Client: How does a binder grip a site made mostly of nonpolar side chains, with arginines among them? The target is a DUF4188 domain-containing protein from Nocardia, and the binder is an 80-residue minibinder.

Target sequence: MRVNRLTTDLSGYPDLVVIYLGMRVRTPRGILRLLGLGPKLYRSHRDRPDGLLLHEDIVWSLFPPHWGARQYWRDLDSLERWTRSDPHRQWWQRFLRDSGGTGFWHEAYFLRGGIDTMYDDMSPATGLARVAPTVPMRGRLFSARGRVHEEDPKVAPVVPEQIYYRENSE

Starting binder: SDVETEMELAKLLVRLYEAKTEKEDEEIAKMIEKVVQKVKKGSIKARLLAIVVVEYFIYGTKNEFKKRILRRHLRELLSN

Co-folded model of the target and the binder:
Amino acid sequence: MRVNRLTTDLSGYPDLVVIYLGMRVRTPRGILRLLGLGPKLYRSHRDRPDGLLLHEDIVWSLFPPHWGARQYWRDLDSLERWTRSDPHRQWWQRFLRDSGGTGFWHEAYFLRGGIDTMYDDMSPATGLARVAPTVPMRGRLFSARGRVHEEDPKVAPVVPEQIYYRENSE
Amino acid sequence: SDVETEMELAKLLVRLYEAKTEKEDEEIAKMIEKVVQKVKKGSIKARLLAIVVVEYFIYGTKNEFKKRILRRHLRELLSN
Repeated sequence: MRVNRLTTDLSGYPDLVVIYLGMRVRTPRGILRLLGLGPKLYRSHRDRPDGLLLHEDIVWSLFPPHWGARQYWRDLDSLERWTRSDPHRQWWQRFLRDSGGTGFWHEAYFLRGGIDTMYDDMSPATGLARVAPTVPMRGRLFSARGRVHEEDPKVAPVVPEQIYYRENSE
Repeated sequence: SDVETEMELAKLLVRLYEAKTEKEDEEIAKMIEKVVQKVKKGSIKARLLAIVVVEYFIYGTKNEFKKRILRRHLRELLSN
């Protein structure tokens, strides 16, 4: 039996956004945060938010537990509307006050161009933080600077600020 | 539901991790045993998740008395 090789035709998805995310347990109490968040994310996915094309659960690691997802969104506007809605806004506000023995990260890849990354309490590093230097993040300013250096897709540099992990800026 | 049972188990495992006496450990272990039996009656997915979580506590726990309790629960989760 030969290998069946396929590729995709993305012409119908000009504004596609692919986001990877994960939560890593850093302390035993972090299990509670990880398991408490899972049902909320599952209900969120099951409800099929407008613009969510596909959600796939990912196990990044078992020891320590490091679980997350890869999501495909029709465009940034749909992702931003969802991230600004409750309960995601509430989750992000709680996490910034107290990570609860976890770390969290995301990497958003825009077909129109650009990559936005965020790593909170993720030591040792994961993803692009293992490839490129990291800098301290002070609100959106470092994300805005990354956007400017990347050079212009049509979309303004405010994209990183509107990623759903910045729900408290709504 | 499977989710509620998994959260119940996780809360007890944190209590065991934080407990300061062997008397407390033993009391918590009895509660964990009851929840493990509920997990075994649930889905295979819930049972596999419970195994992973218990293994993580075994990995993260330095106290040998607590490790023995946890290994007992792991064996129960692995049994038919």

Consultant: It has to cover that greasy surface closely while accommodating the charges. Binder helix 1 lies against the target's helical stretch from P28 to P39, where binder E18 forms a salt bridge with target R29. Helix 3 meets target V25, P28, I31, the L62 to P65 loop and W67. Every structure and outcome here reflects a computed view of the interface rather than a laboratory measurement. Each variant is compared with the baseline, the best design so far, and substitutions always refer to the binder.

Client: What does K11R+Y56L do?

Consultant: It ranks lower. In the baseline, binder K11 only grazes target L32, while Y56 rests against target V25, I31, P64 and P65. The variant has no reliable predicted placement. Losing the broad aromatic ring may matter, but so may the bulkier arginine, and their effects cannot be separated.

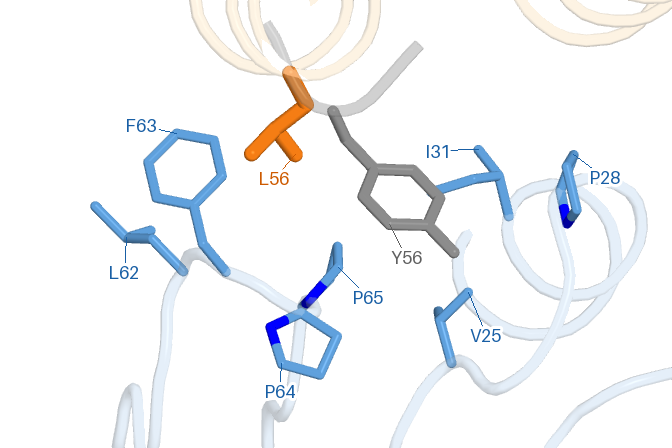
Y56L near target V25, I31, P64 and P65, with the old side chain gray, the new one orange and target residues blue. The close-ups each come from a single predicted structure, whose polar contacts are dashed; some don't hold up in repeat predictions, and the text doesn't count them.

Client: And Y56F?

Consultant: The ranking is about level, so the baseline stays. Phenylalanine keeps target V25, I31 and P65, and trades P64 for P28. It is tyrosine without the hydroxyl, which suggests that this group contributes little here.

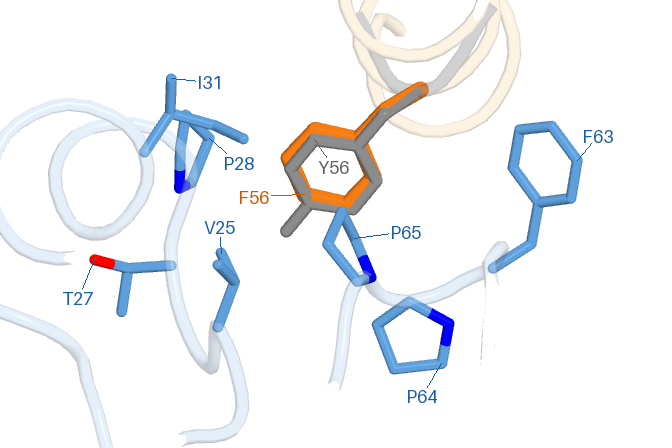
Y56F among target V25, P28, I31, P64 and P65.

Client: How about E6L+L49I, one substitution in helix 1 and one in helix 3?

Consultant: This pair outperforms the start in silico and becomes the baseline. Binder position 6 brushes target L35 before and after, and position 49 stays against target W67. Leucine may suit a nonpolar neighbor better than glutamate does, or isoleucine may fit the tryptophan better, but the contacts do not say which.

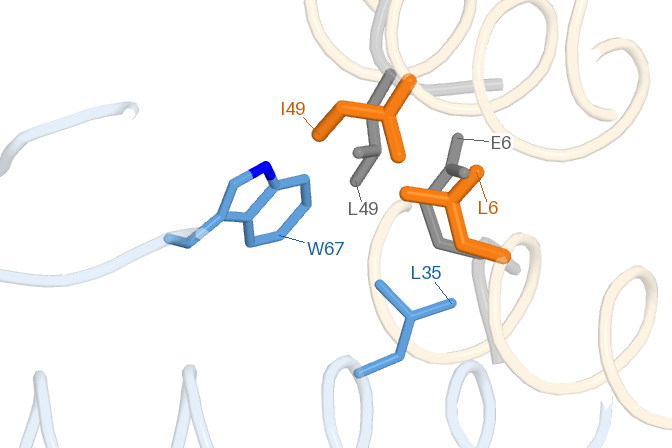
L49I and E6L with target L35 and W67.

Client: What comes of I49Y+F57Y?

Consultant: It ranks far lower. Binder I49 normally meets target W67, and F57 covers target P28 and I31, but with two tyrosines the complex cannot be modelled with confidence. Both substitutions bring bulk and a hydroxyl to nonpolar contacts, so either could be responsible.

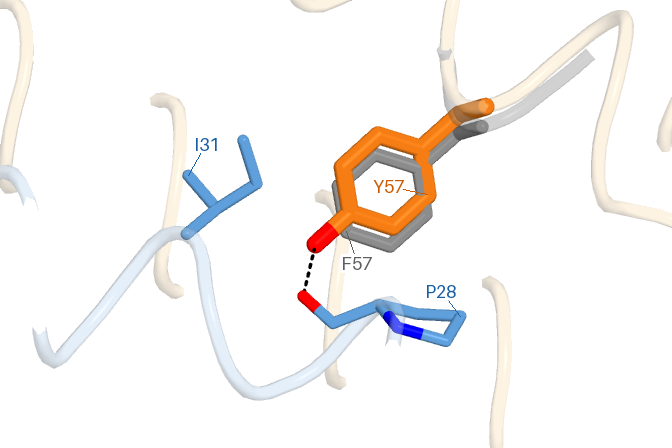
F57Y beside target P28 and I31.

Client: What about I49A?

Consultant: That is predicted to impair binding. Isoleucine reaches target W67, whereas alanine makes no consistent contact with the target. A lone methyl group is probably too short to span the gap.

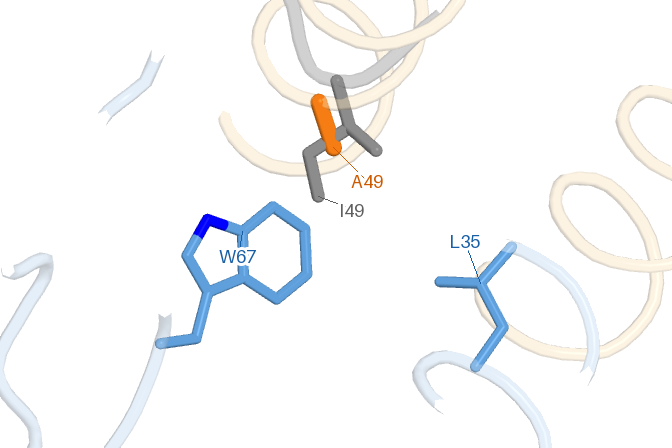
I49A with target L35 and W67.

Client: How does L6P+E18N fare, both in helix 1?

Consultant: It underperforms in silico. Proline still skims target L35, but asparagine loses the salt bridge to target R29. Binder V14 also leaves R29, while M7 gains target L32. The missing charge is a plausible cause, though proline, which lacks a backbone hydrogen bond donor, could also distort the helix.

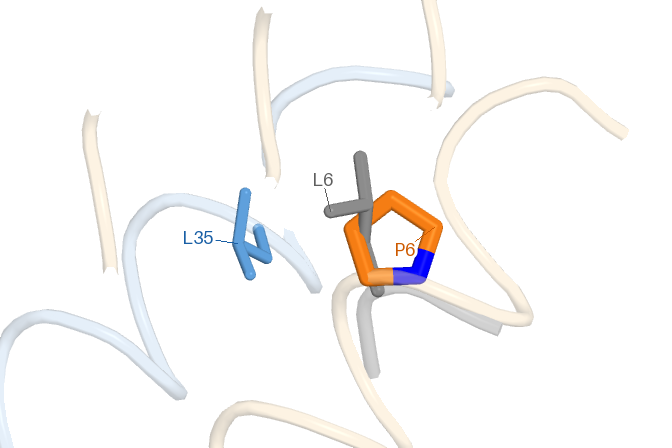
L6P next to target L35.

Client: And A10W, in the same helix?

Consultant: It ranks far below the baseline. Alanine lightly touches target I31, L32 and L35, and with tryptophan no dependable arrangement emerges. Light contact need not mean spare room: the large ring probably collides with the target helix.

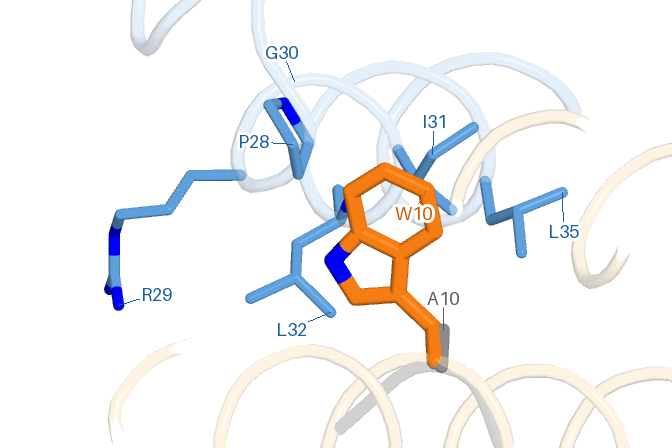
A10W laid onto the earlier design's pose, near target I31, L32 and L35.

Client: What does F57Y do on its own?

Consultant: It ranks lower. Tyrosine retains the contacts with target P28 and I31 and adds a hydrogen bond to the P28 backbone. That bond may not repay the cost of stripping water from the hydroxyl. The drop is smaller than for I49Y+F57Y, implying that I49Y adds harm in that pair.

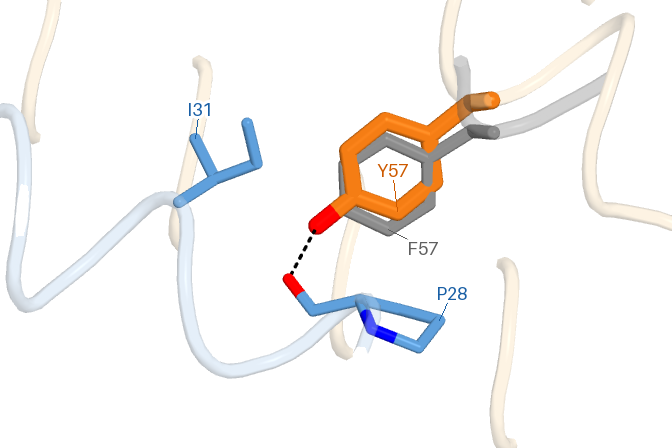
F57Y with target P28 and I31.

Client: What happens with A10G?

Consultant: Predicted binding is essentially unchanged, and alanine stays. Glycine keeps faint contact with target L32 and L35 but loses I31. Taken with A10W, this suggests that smallness matters more here than anything the methyl group touches.

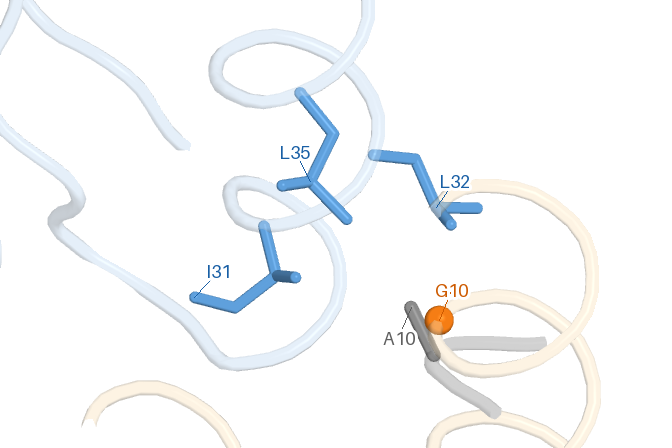
A10G facing target I31, L32 and L35.

Client: And I49M?

Consultant: Methionine underperforms isoleucine in silico. Both lie against target W67, so the contacts do not explain the difference. One possibility is that the flexible methionine pays more to settle into a single shape than the branched isoleucine does.

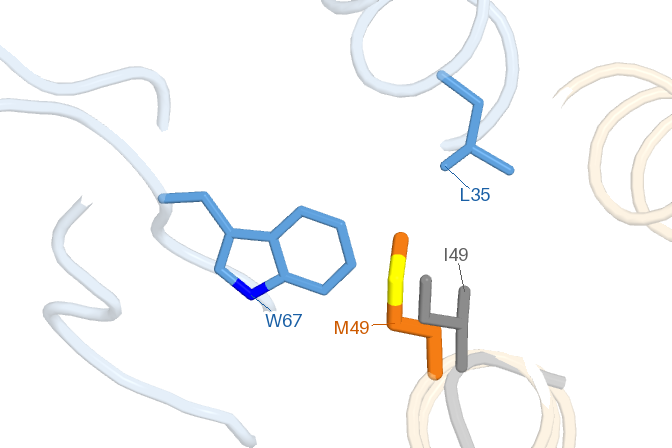
I49M near target L35 and W67.

Client: How does F57N compare?

Consultant: It is predicted to impair binding severely. Where phenylalanine covers target P28 and I31, asparagine leaves the binder's placement uncertain. A short polar amide is probably a poor replacement for a flat ring against those hydrocarbon side chains.

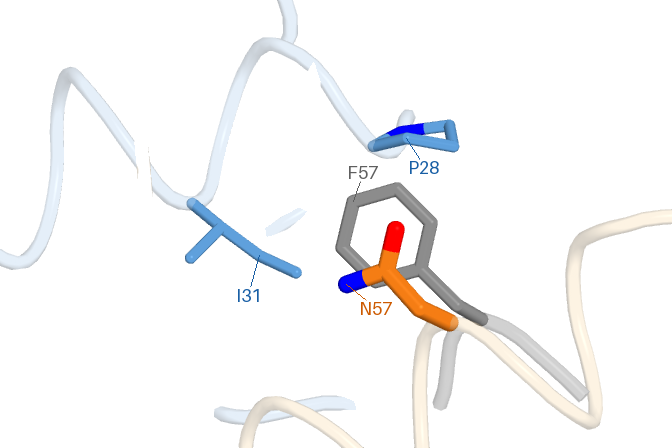
F57N alongside target P28 and I31.

Client: What about E18V?

Consultant: This variant ranks much lower. Valine cannot make glutamate's salt bridge with target R29, and no trustworthy bound structure results. That points to the charge pair as an anchor. Since the variant containing E18N also loses the bridge yet falls less, valine's nonpolar, branched side chain may carry a further cost.

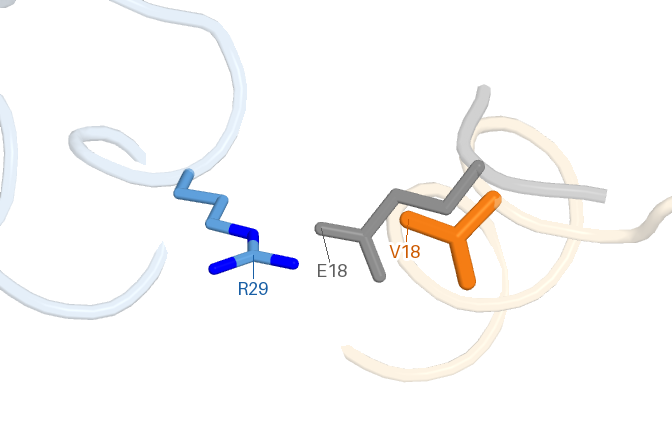
E18V opposite target R29.

Client: And F57W?

Consultant: It underperforms by a wide margin in silico. The prediction is too unsure to say whether tryptophan keeps phenylalanine's contacts with target P28 and I31. With tyrosine and asparagine also ranking lower, the position seems to need both phenylalanine's size and its wholly nonpolar ring.

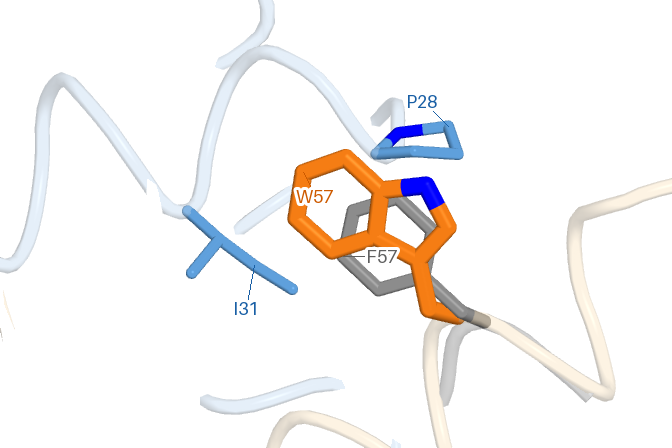
F57W next to target P28 and I31.

Client: What is the result of E18D+Y56E?

Consultant: It ranks about the same, and neither substitution is carried forward. Aspartate preserves the salt bridge with target R29. Glutamate at binder position 56 still meets target V25, I31 and P65, but gives up the baseline tyrosine's contacts with F63 and P64. A ring is apparently not essential there, perhaps because a negative charge suits the nearby target arginines, although the two substitutions could be offsetting each other.

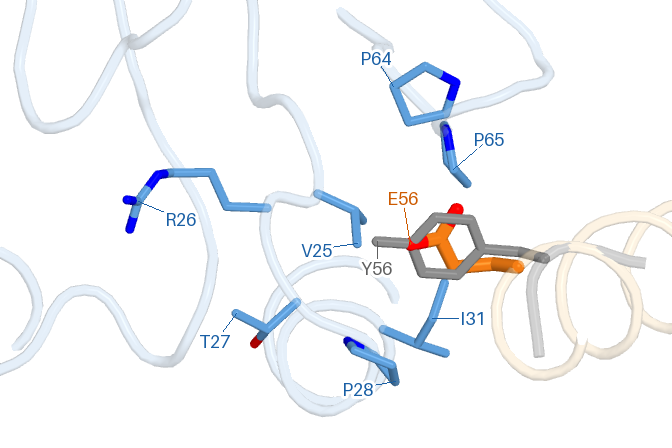
Y56E among target V25, R26, I31, P64 and P65.

Client: How does V52F in helix 3 do?

Consultant: It is predicted to impair binding. Valine contacts target L62, while phenylalanine also reaches F63, P65 and W67. However, binder I49 loses target W67, and binder V53 loses target I31. The larger ring seems to gain its contacts by displacing its neighbors from theirs.

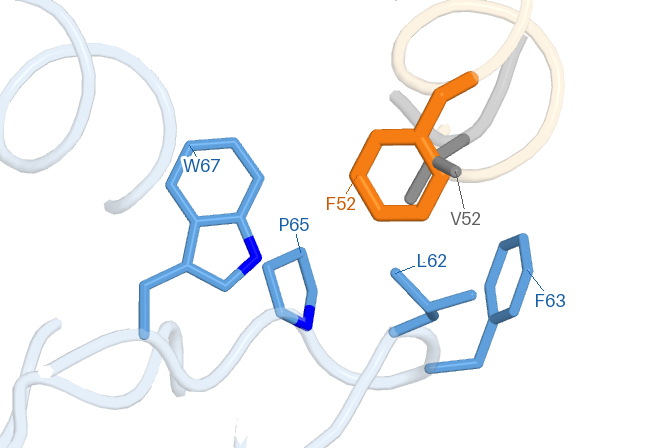
V52F with target L62, F63, P65 and W67.

Client: And Y59R, farther along that helix?

Consultant: It ranks far higher and becomes the baseline, joining E6L+L49I. Arginine lies against target F63, as tyrosine does, and binder V52 now reaches F63 too. A positive guanidinium group can interact favorably with an aromatic face, and the target loop may settle closer to the helix. Both explanations are inferences from a modest change in contacts.

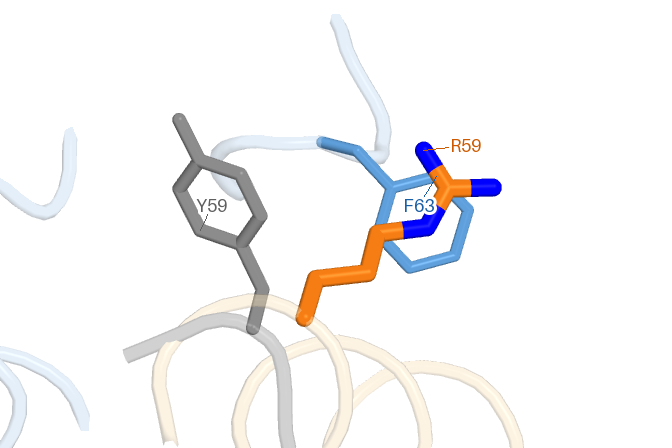
Y59R beside target F63.

Client: What does Y56K do?

Consultant: Lysine underperforms heavily in silico. The baseline tyrosine spans target V25, I31, F63, P64 and P65, whereas the variant has no convincing docked position. Because glutamate is tolerated in E18D+Y56E, ring loss alone is an unlikely explanation. The positive charge may be repelled by target R26, or by the binder's own R59.

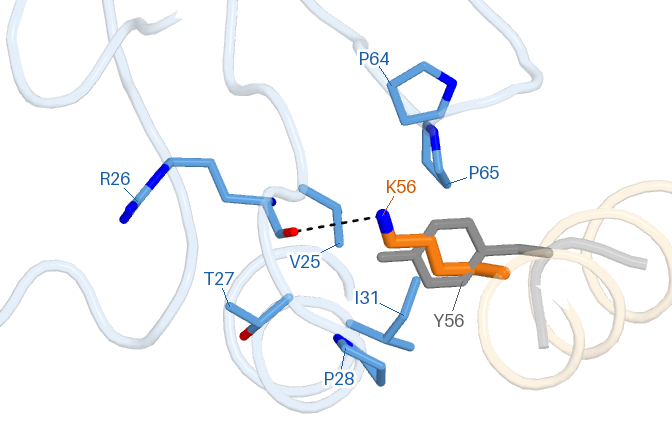
Y56K near target V25, R26, I31, P64 and P65.

Client: Which design is best overall?

Consultant: The one carrying E6L+L49I+Y59R, which ranks far higher than the start and has a confidently predicted interface.

Final binder: SDVETLMELAKLLVRLYEAKTEKEDEEIAKMIEKVVQKVKKGSIKARLIAIVVVEYFIRGTKNEFKKRILRRHLRELLSN

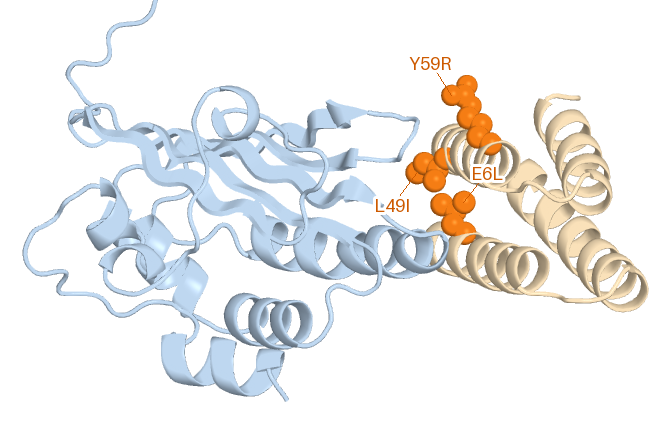
The whole final complex, with the target pale blue, the binder pale orange and the side chains changed by E6L+L49I+Y59R as orange spheres.

Client: So what does this target want from a binder?

Consultant: The predictions favor two helices with closely fitted nonpolar side chains and a few well-placed charges. On binder helix 1, V3, M7, V14 and Y17 cover the target's helical stretch, although no variant tests them. Position 10 does best kept small, as alanine or glycine, and position 18 acidic, to pair with target R29.

On binder helix 3, they favor phenylalanine at 57 against target P28 and I31, isoleucine at 49 against W67, a compact valine at 52 by L62, and arginine at 59 against F63. Isoleucine ranks above alanine and methionine, but its gain over leucine cannot be separated from E6L. Position 56 accepts tyrosine or phenylalanine, and glutamate at least alongside E18D.

The substitutions to avoid, by these predictions, are large rings at 10 or 52, tyrosine at 49, lysine at 56, loss of the acid at 18, and larger or more polar replacements at 57. Proline within helix 1 is also suspect, though it appears only in a pair. An added hydrogen bond or a wider set of contacts does not by itself make a design rank higher, so each side chain is best judged by how the whole interface fits around it.